A methionine on a loop of the target, a DUF4367 domain-containing protein from Bacillaceae, offered a flexible, nonpolar resting place beside a β-sheet. The starting design, a 71-residue minibinder, met it with a helix and neighbouring strands. All structures and binding outcomes here were computed from models rather than measured.

Target sequence: MKEQVEIESKLQKEKREPNEEEAKRLHQITEMLQFYENEFALIEAQQLVSYPIAKPSYIPNGYKQVNESFYLAEKDMGEDPTVELEYSNGEASFSTSQQGIAQTNDLEYLWRNFEESESYSLHGFEFVYVKSEKMNATGMRVAVPEKGYKITLIADKLSKEEMEKVLLSMVEK

Starting binder sequence: SPRIKIDLSTLSLPRMMLAITRIIQEVVRELEEDGEFSEESVAEYLELVIFIDPDGNEYEVDDDFRIVRIQ

The predicted pose of the binder on its target:
Amino acid sequence: MKEQVEIESKLQKEKREPNEEEAKRLHQITEMLQFYENEFALIEAQQLVSYPIAKPSYIPNGYKQVNESFYLAEKDMGEDPTVELEYSNGEASFSTSQQGIAQTNDLEYLWRNFEESESYSLHGFEFVYVKSEKMNATGMRVAVPEKGYKITLIADKLSKEEMEKVLLSMVEK
Amino acid sequence: SPRIKIDLSTLSLPRMMLAITRIIQEVVRELEEDGEFSEESVAEYLELVIFIDPDGNEYEVDDDFRIVRIQ
Repeated sequence: MKEQVEIESKLQKEKREPNEEEAKRLHQITEMLQFYENEFALIEAQQLVSYPIAKPSYIPNGYKQVNESFYLAEKDMGEDPTVELEYSNGEASFSTSQQGIAQTNDLEYLWRNFEESESYSLHGFEFVYVKSEKMNATGMRVAVPEKGYKITLIADKLSKEEMEKVLLSMVEK
Repeated sequence: SPRIKIDLSTLSLPRMMLAITRIIQEVVRELEEDGEFSEESVAEYLELVIFIDPDGNEYEVDDDFRIVRIQ
């Protein structure tokens, strides 16, 4: 198992035990976070999804792939898993999340965190660029309906142009 | 009053934002399956939870499902 999301309760540091309802909520949140700990080779993951899995051929200087994961949000049948990649240069990171185009968009709540939005066309693809000064993060989404997928990129230090190069390198294959 | 703290300090900021967003979506799905879904019930579900990033900053999810930094 590669990188792991660990959840540690700090209730002991606050010197009390959770009540029954708090304990149930913590347990459910912990289970939800553990659902995406599955690790797959991209070739094996391709058998589970209906869209062609994309991997960037442009990687900003100094960044290396540090994670790839396969997120199954729930046990529902009929929805493709989400494919996530992460790249880091040791100080900064970006992550991509690829989903089927018709998939229920669990990332709609993500977009609520961003204040600036710009929609535009680039190289024949529809792009959305967003920024959050509060979170010190940027986001970019590209839709590829002819291949049945969309990709969301979240970054903490990439420029708009770097994000465009990453996503174009994924979708122009 | 004390809150339940969930340590996400092993995640980069982009991954933390994605992970919290997925938690929100899963709470929504859970409450929909139970016939209890409303944005209020999701907010009540998460009201005591604090997430902690790699630098030790604390975050909560507000009533509009935004990730908000707290002190």

The binder's first helix ran past that residue, target Met135, and across the sheet at target Ile154. Mutations below refer to the binder, as do all residues not marked as the target's.

## Mutant 1

With p.Pro14Ser and p.Ile52Glu, predicted affinity was essentially unchanged, and the starting design stayed. Pro14, in the first helix, had rested against target Ser93, Ile154 and Ala155. Serine kept the Ile154 contact and hydrogen-bonded to target Ser95, perhaps compensating for lost packing. Position 52 remained off the interface.

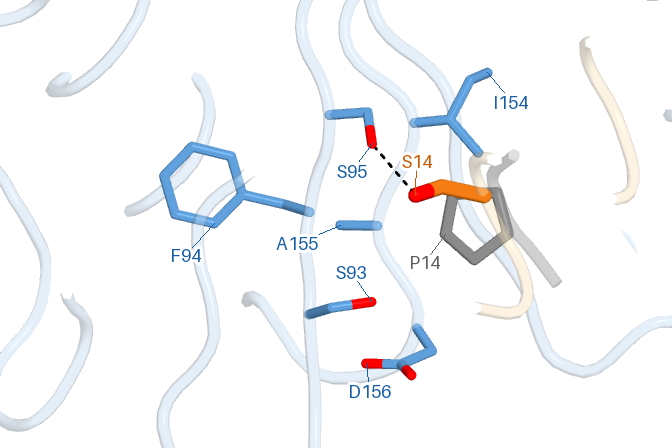
Binder p.Pro14Ser near target Ser93, Ser95 and Ile154, with the old side chain gray, the new orange and target residues blue. Here and below, any dashes link polar atoms that lie close in one sampled model; the text goes by what most predictions agree on, which may be fewer bonds.

## Mutant 2

The mutations p.Lys5Asp, p.Pro14Tyr and p.Glu39Gly lowered predicted affinity. The bulky tyrosine reached target Ser97, Leu110 and Thr152 as the binder shifted. Asp5 gained a salt bridge to target Lys10, but Gly39 gave up the second helix's bridge to target Arg112. Either the displacement or that loss may have mattered.

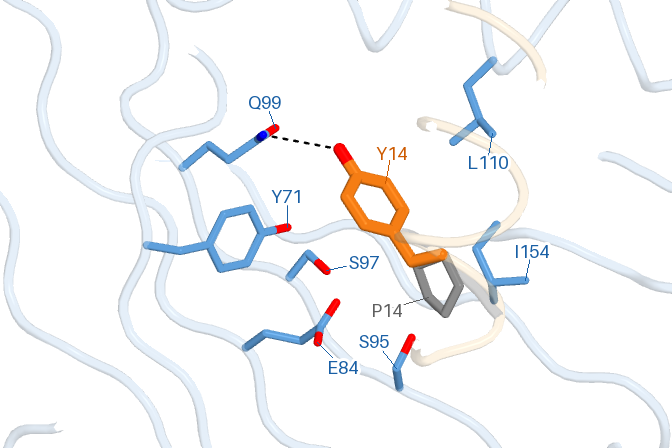
Binder p.Pro14Tyr near target Ser97, Leu110 and Ile154, with the old binder laid onto the new pose.

## Mutant 3

Together, p.Lys5Leu, p.Leu46Glu and p.Asp64Ala were expected to hurt binding. Positions 5 and 46 had only grazed the target, and Ala64 preserved a backbone hydrogen bond to target Arg112. The effect may have been indirect: the binder moved, and Glu39 lost its salt bridge to that arginine.

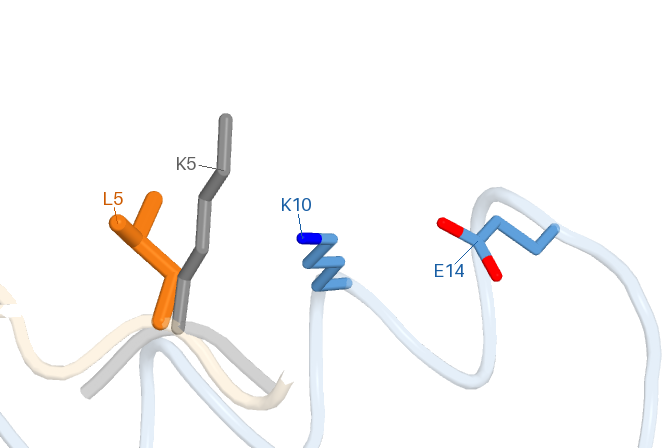
Binder p.Lys5Leu with target Lys10 and Glu14.

## Mutant 4

Predicted affinity was lower with p.Ile24Met, p.Glu39Ile and p.Ile67Met. The methionines kept their predecessors' partners: target Tyr109 for position 24, and target Asn113 and Met135 for position 67. Uncharged Ile39 could not pair with target Arg112, making that bridge again a plausible cause.

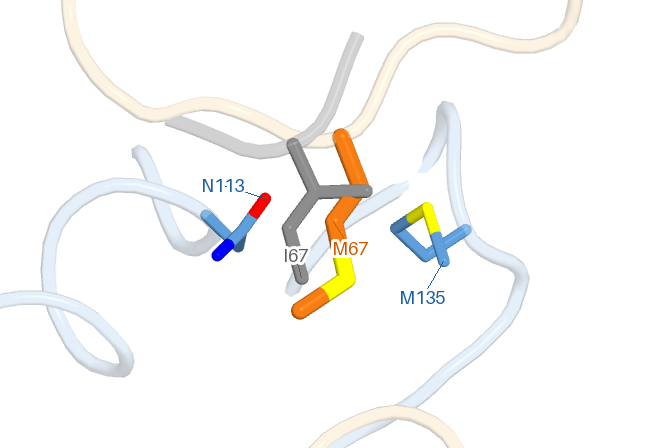
Binder p.Ile67Met beside target Asn113 and Met135.

## Mutant 5

Combining p.Ile4Ala, p.Leu13Pro, p.Leu18Phe and p.Leu46Gln gave much lower predicted affinity. In a shifted pose, Phe18 spread beyond leucine's partner, target Ile154, across the sheet and onto target Leu107 and Leu110. Pro13, however, lost leucine's hold on target Met135 and may have distorted the first helix. Ala4 still touched target Leu26, while Gln46 had no stable partner.

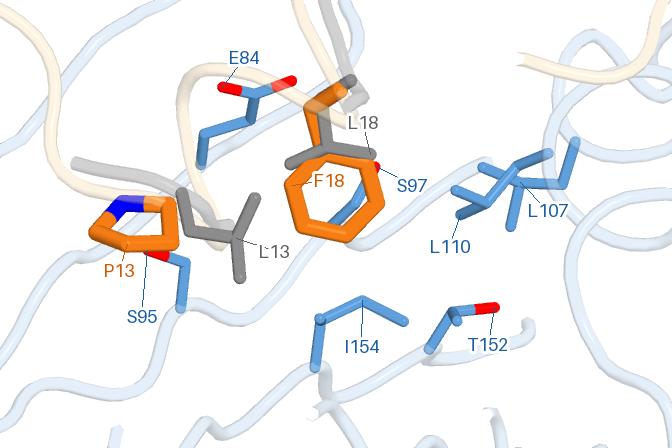
Binder p.Leu18Phe and p.Leu13Pro, with target Ser95, Leu110 and Ile154.

## Mutant 6

The set p.Arg3His, p.Leu13Phe and p.Leu18Ala was expected to hurt greatly. Position 3 remained peripheral and Phe13 still met target Met135, although Tyr59 no longer did. Ala18 scarcely reached target Ile154, suggesting that a methyl group was too small to cover this nonpolar patch.

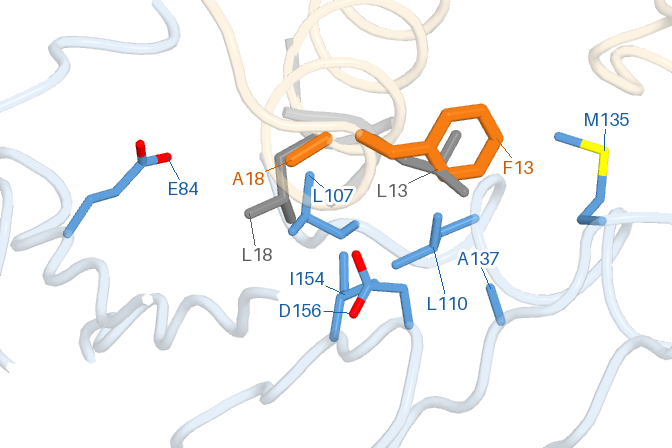
Binder p.Leu18Ala and p.Leu13Phe, with target Met135 and Ile154.

## Mutant 7

Predicted affinity fell steeply with p.Ile6Met, p.Leu8Val, p.Met17His and p.Leu48Ile. Met17 had nestled among target Leu110, Asn113, Phe114 and Met135, whereas histidine touched only target Met135 and Ala137. A rigid, polar ring probably suited this largely hydrophobic pocket poorly. Met6 and Ile48 found new contacts on the target's helices, and Val8 contributed little.

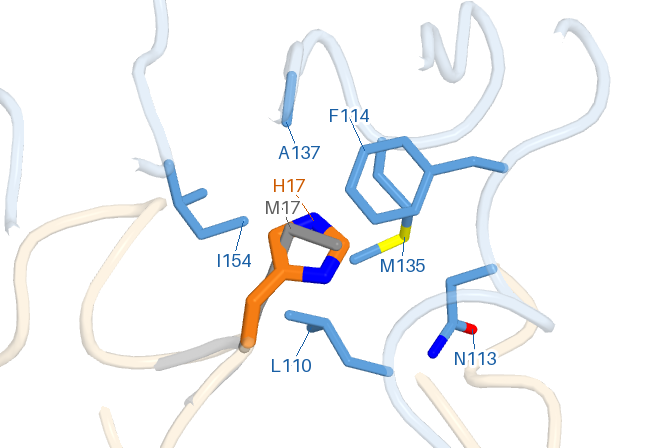
Binder p.Met17His near target Leu110, Phe114 and Met135.

## Mutant 8

The pair p.Ile4Pro and p.Lys5Arg made no appreciable difference to predicted affinity and was not kept. Proline retained the first strand's contact with target Leu26, and Arg5 found no lasting partner. This edge seemed tolerant.

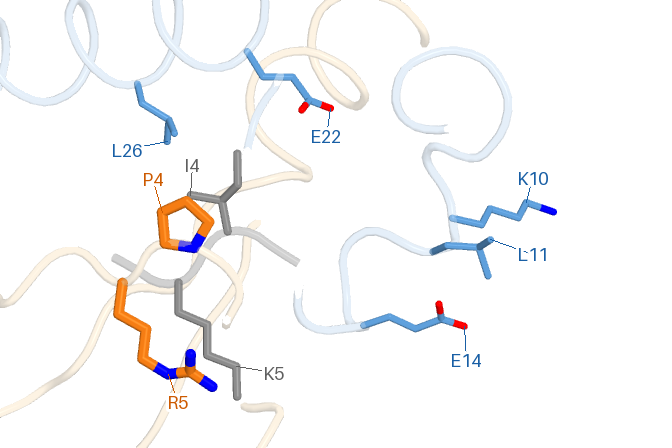
Binder p.Ile4Pro and p.Lys5Arg, with target Lys10 and Leu26.

## Mutant 9

With p.Lys5Glu, p.Thr21Gln, p.Arg22Glu and p.Leu48Ile, predicted affinity was far lower. The binder adopted a different pose. In the first helix, Gln21 lost threonine's contacts with target Leu107 and Leu110, while Glu22 lost arginine's packing on target Tyr36 and Tyr71 and its bridge to target Glu84. Ile48 moved to target Arg16 and Pro18, and Glu5 was unengaged. No single cause could be separated out.

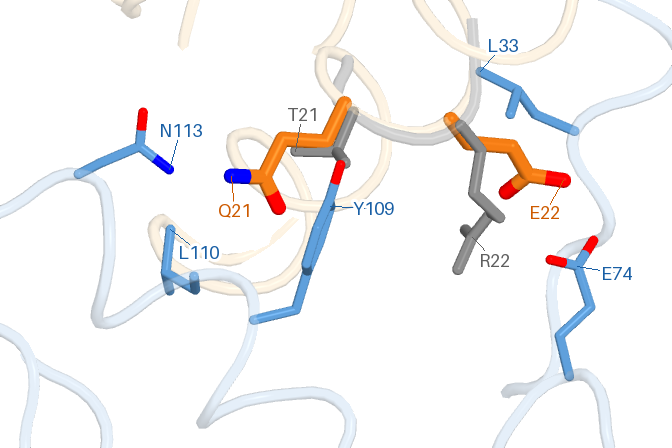
Binder p.Arg22Glu and p.Thr21Gln near target Leu33, Tyr109 and Leu110, with the old binder laid onto the new pose.

## Mutant 10

The combination p.Leu18Tyr, p.Arg22Pro, p.Glu30Ala and p.Tyr59Asp was expected to hurt severely. No reliable binding arrangement emerged, so the new contacts were unknown. Proline in mid-helix may have broken the backbone's hydrogen bonding, and Asp59 put a charge where tyrosine had touched target Met135.

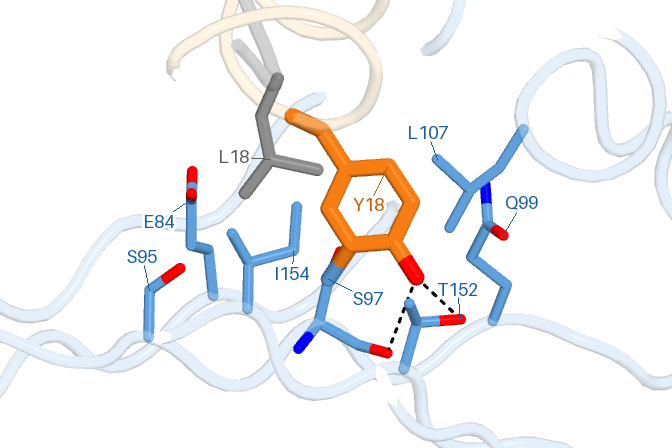
Binder p.Leu18Tyr with target Ser95, Ser97 and Ile154.

## Mutant 11

Far lower predicted affinity followed p.Pro14Leu, p.Met17Ala, p.Thr21Phe and p.Leu48Arg. The binder could not be placed with confidence. Positions 14, 17 and 21 lined one helical face, so shrinking the middle residue while enlarging its neighbours plausibly spoiled the fit against target Ile154 and Leu110.

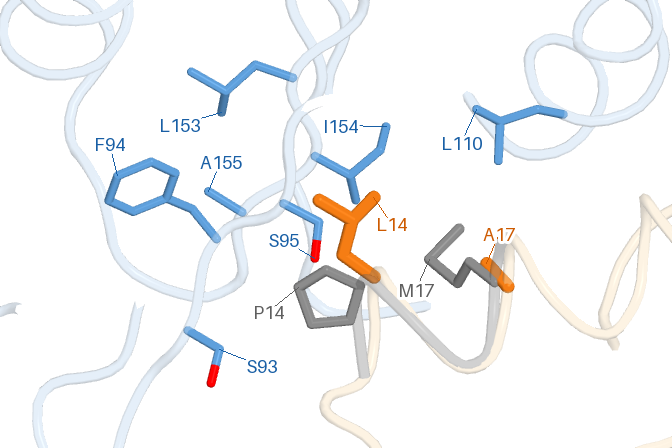
Binder p.Pro14Leu and p.Met17Ala near target Ser93, Leu110 and Ile154, with the mutant laid onto the earlier pose.

## Mutant 12

Introducing p.Arg22Phe, p.Ile24Phe and p.Gln25Phe reduced predicted affinity. All three rings found partners, including target Tyr36 and Tyr71 for Phe22, target Tyr109 for Phe24 and target Asn105 for Phe25. Yet the binder shifted, the bridge to target Glu84 vanished and Thr21 left target Tyr109. Added aromatic surface evidently did not ensure a better fit.

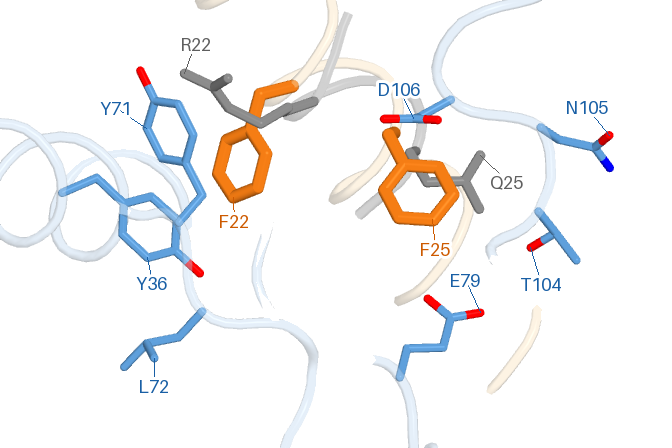
Binder p.Arg22Phe and p.Gln25Phe, with target Tyr36, Tyr71 and Asn105.

## Mutant 13

Predicted affinity was higher with p.Pro14Ile and p.Glu47Ala, and this became the best design so far. Ile14 held target Ile154 and Ala155 but not Ser93, while Ala47, in the second helix, only brushed target Lys13. The binder resettled, bringing Ile4 onto target Pro18 and Ile6 onto target Thr30. That packing may explain more than the mutated side chains' own contacts.

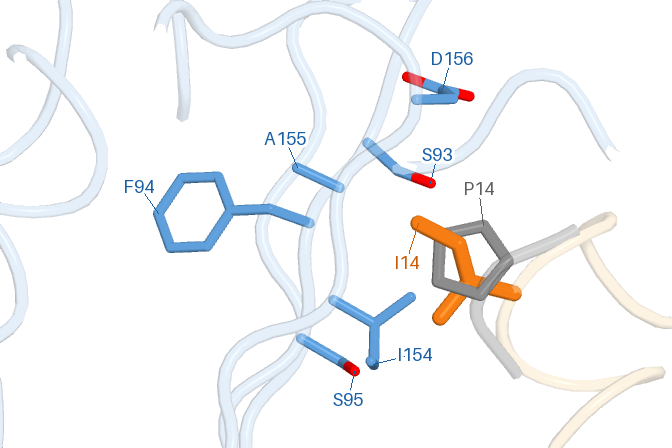
Binder p.Pro14Ile beside target Ser93, Ile154 and Ala155.

## Mutant 14

Added to mutant 13, p.Ile14Pro, p.Leu18Phe and p.Gln25Glu were expected to help, and were carried forward. The restored proline regained target Ser93, and Glu25 moved from target Tyr109 to Asn105. Phe18 kept leucine's contacts with target Leu107 and Leu110 and added target Ser95, Ser97, Thr152 and Ile154, as suits a flat ring on a sheet. Met17 also recovered target Leu110. Phenylalanine had packed similarly in mutant 5, suggesting that its companions caused that predicted loss.

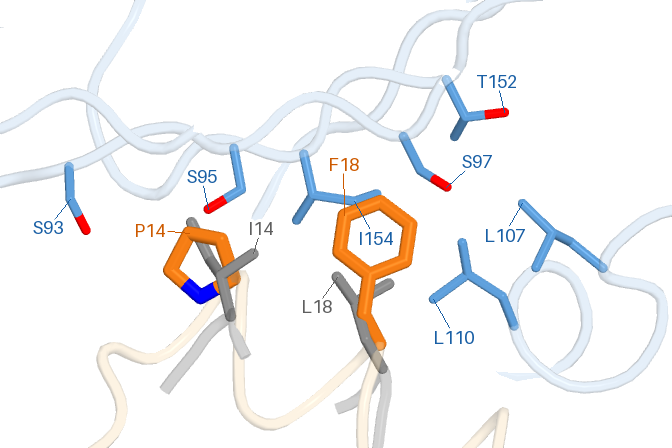
Binder p.Leu18Phe and p.Ile14Pro, with target Ser93, Ser95, Leu110 and Ile154.

## Mutant 15

The mutations p.Pro2Asn, p.Ile4Met, p.Ser12Gly and p.Val42Ala raised predicted affinity over mutant 14, giving a new best design so far. Asn2 still touched target Glu17, Met4 kept target Pro18, Leu26 and His27, and Gly12 hydrogen-bonded to target Glu86 through its backbone. Ala42 lay off the interface. These similar contacts explained little, though Glu39 no longer sat near the like-charged target Glu108.

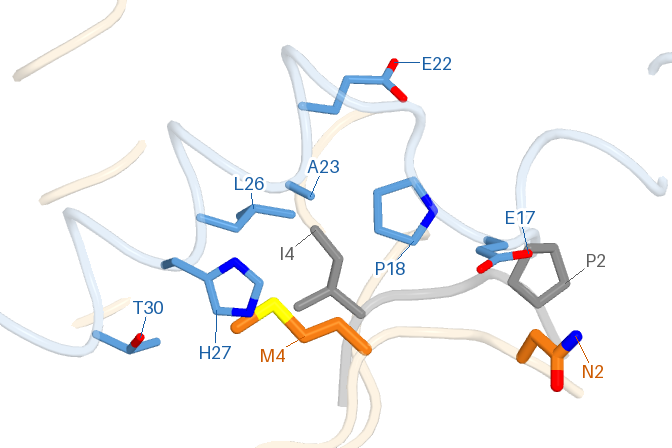
Binder p.Ile4Met and p.Pro2Asn, with target Glu17, Pro18, Leu26 and His27.

## Mutant 16

Relative to mutant 15, p.Met16Gln and p.Val27Ser were expected to hurt. The original residues had merely skimmed target Met135 and Ile29, respectively, so their contacts offered little explanation. Polar replacements may have loosened the first helix's packing within the binder.

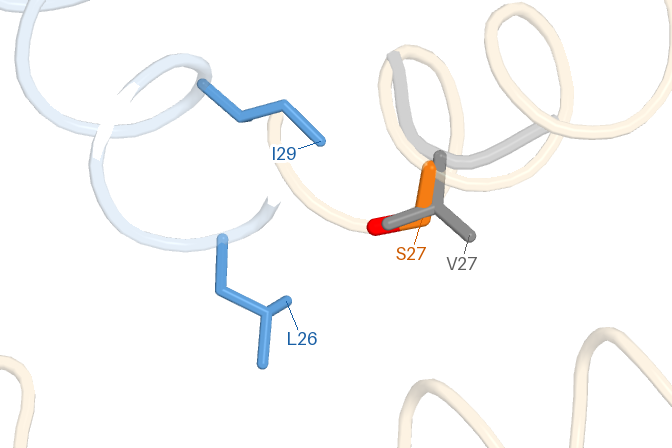
Binder p.Val27Ser near target Leu26 and Ile29.

## Mutant 17

With p.Phe18Leu and p.Arg22Glu, predicted affinity stayed about level with mutant 15, and neither was kept. Leu18 retained only target Ser97. Glu22 surrendered bridges to target Glu37 and Glu84 and sat near the latter's like charge. Arg15 switched its bridge from target Glu86 to Glu84, possibly compensating. Neither Phe18 nor Arg22 therefore appeared indispensable in this background.

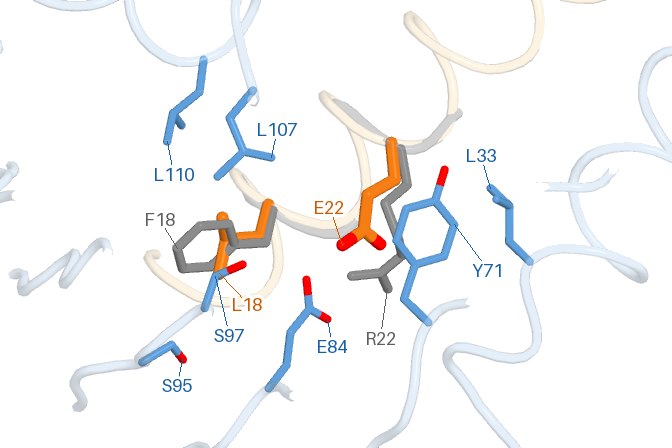
Binder p.Phe18Leu and p.Arg22Glu, with target Tyr71, Glu84 and Ser97.

## What the target wants from a binder

Mutant 15 was the overall best, with a confidently modelled interface and far higher predicted affinity than the start. It carried p.Pro2Asn, p.Ile4Met, p.Ser12Gly, p.Leu18Phe, p.Gln25Glu, p.Val42Ala and p.Glu47Ala.

Final binder sequence: SNRMKIDLSTLGLPRMMFAITRIIEEVVRELEEDGEFSEESAAEYLALVIFIDPDGNEYEVDDDFRIVRIQ

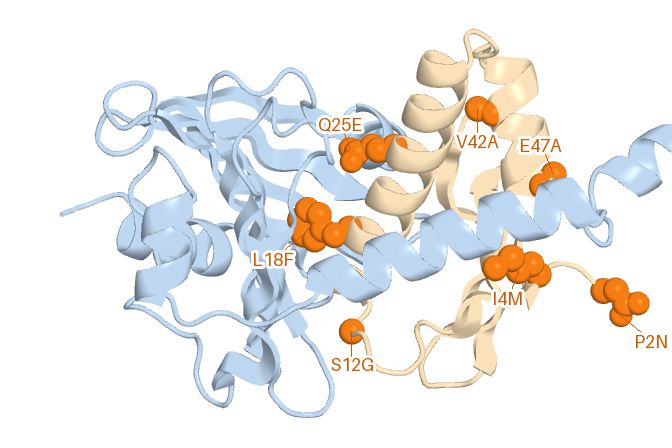
The final complex, with the target pale blue, the binder pale orange and side chains that differ from the start as orange spheres.

The predictions favored a closely fitted, largely nonpolar helical face. It needed a hydrophobic residue at 13 against target Met135, a compact one at 14 over target Ile154, and flexible Met17 beside target Leu110 and Phe114. Leucine or phenylalanine suited position 18 on the sheet, with small Thr21 and nonpolar Ile24 against target Tyr109. Tyr59 and Ile67 also covered target Met135, while Met4 and Leu48 met target Leu26.

Around this core, the models favored an acid at 39 for target Arg112, and backbone hydrogen bonds from positions 64 and 67 to target Arg112 and Asn113. Arg15 and Arg22 complemented target Glu37, Glu84 and Glu86, although Arg22 could be replaced in one background.

Because mutations came in groups, the cautions were inferences. The predictions disfavored proline at 13 or 22, tyrosine at 14, histidine or alanine at 17, alanine at 18, larger residues at 21, and polar residues at 16 and 27 together. Extra contacts seemed useful only when the rest of the helix stayed well seated.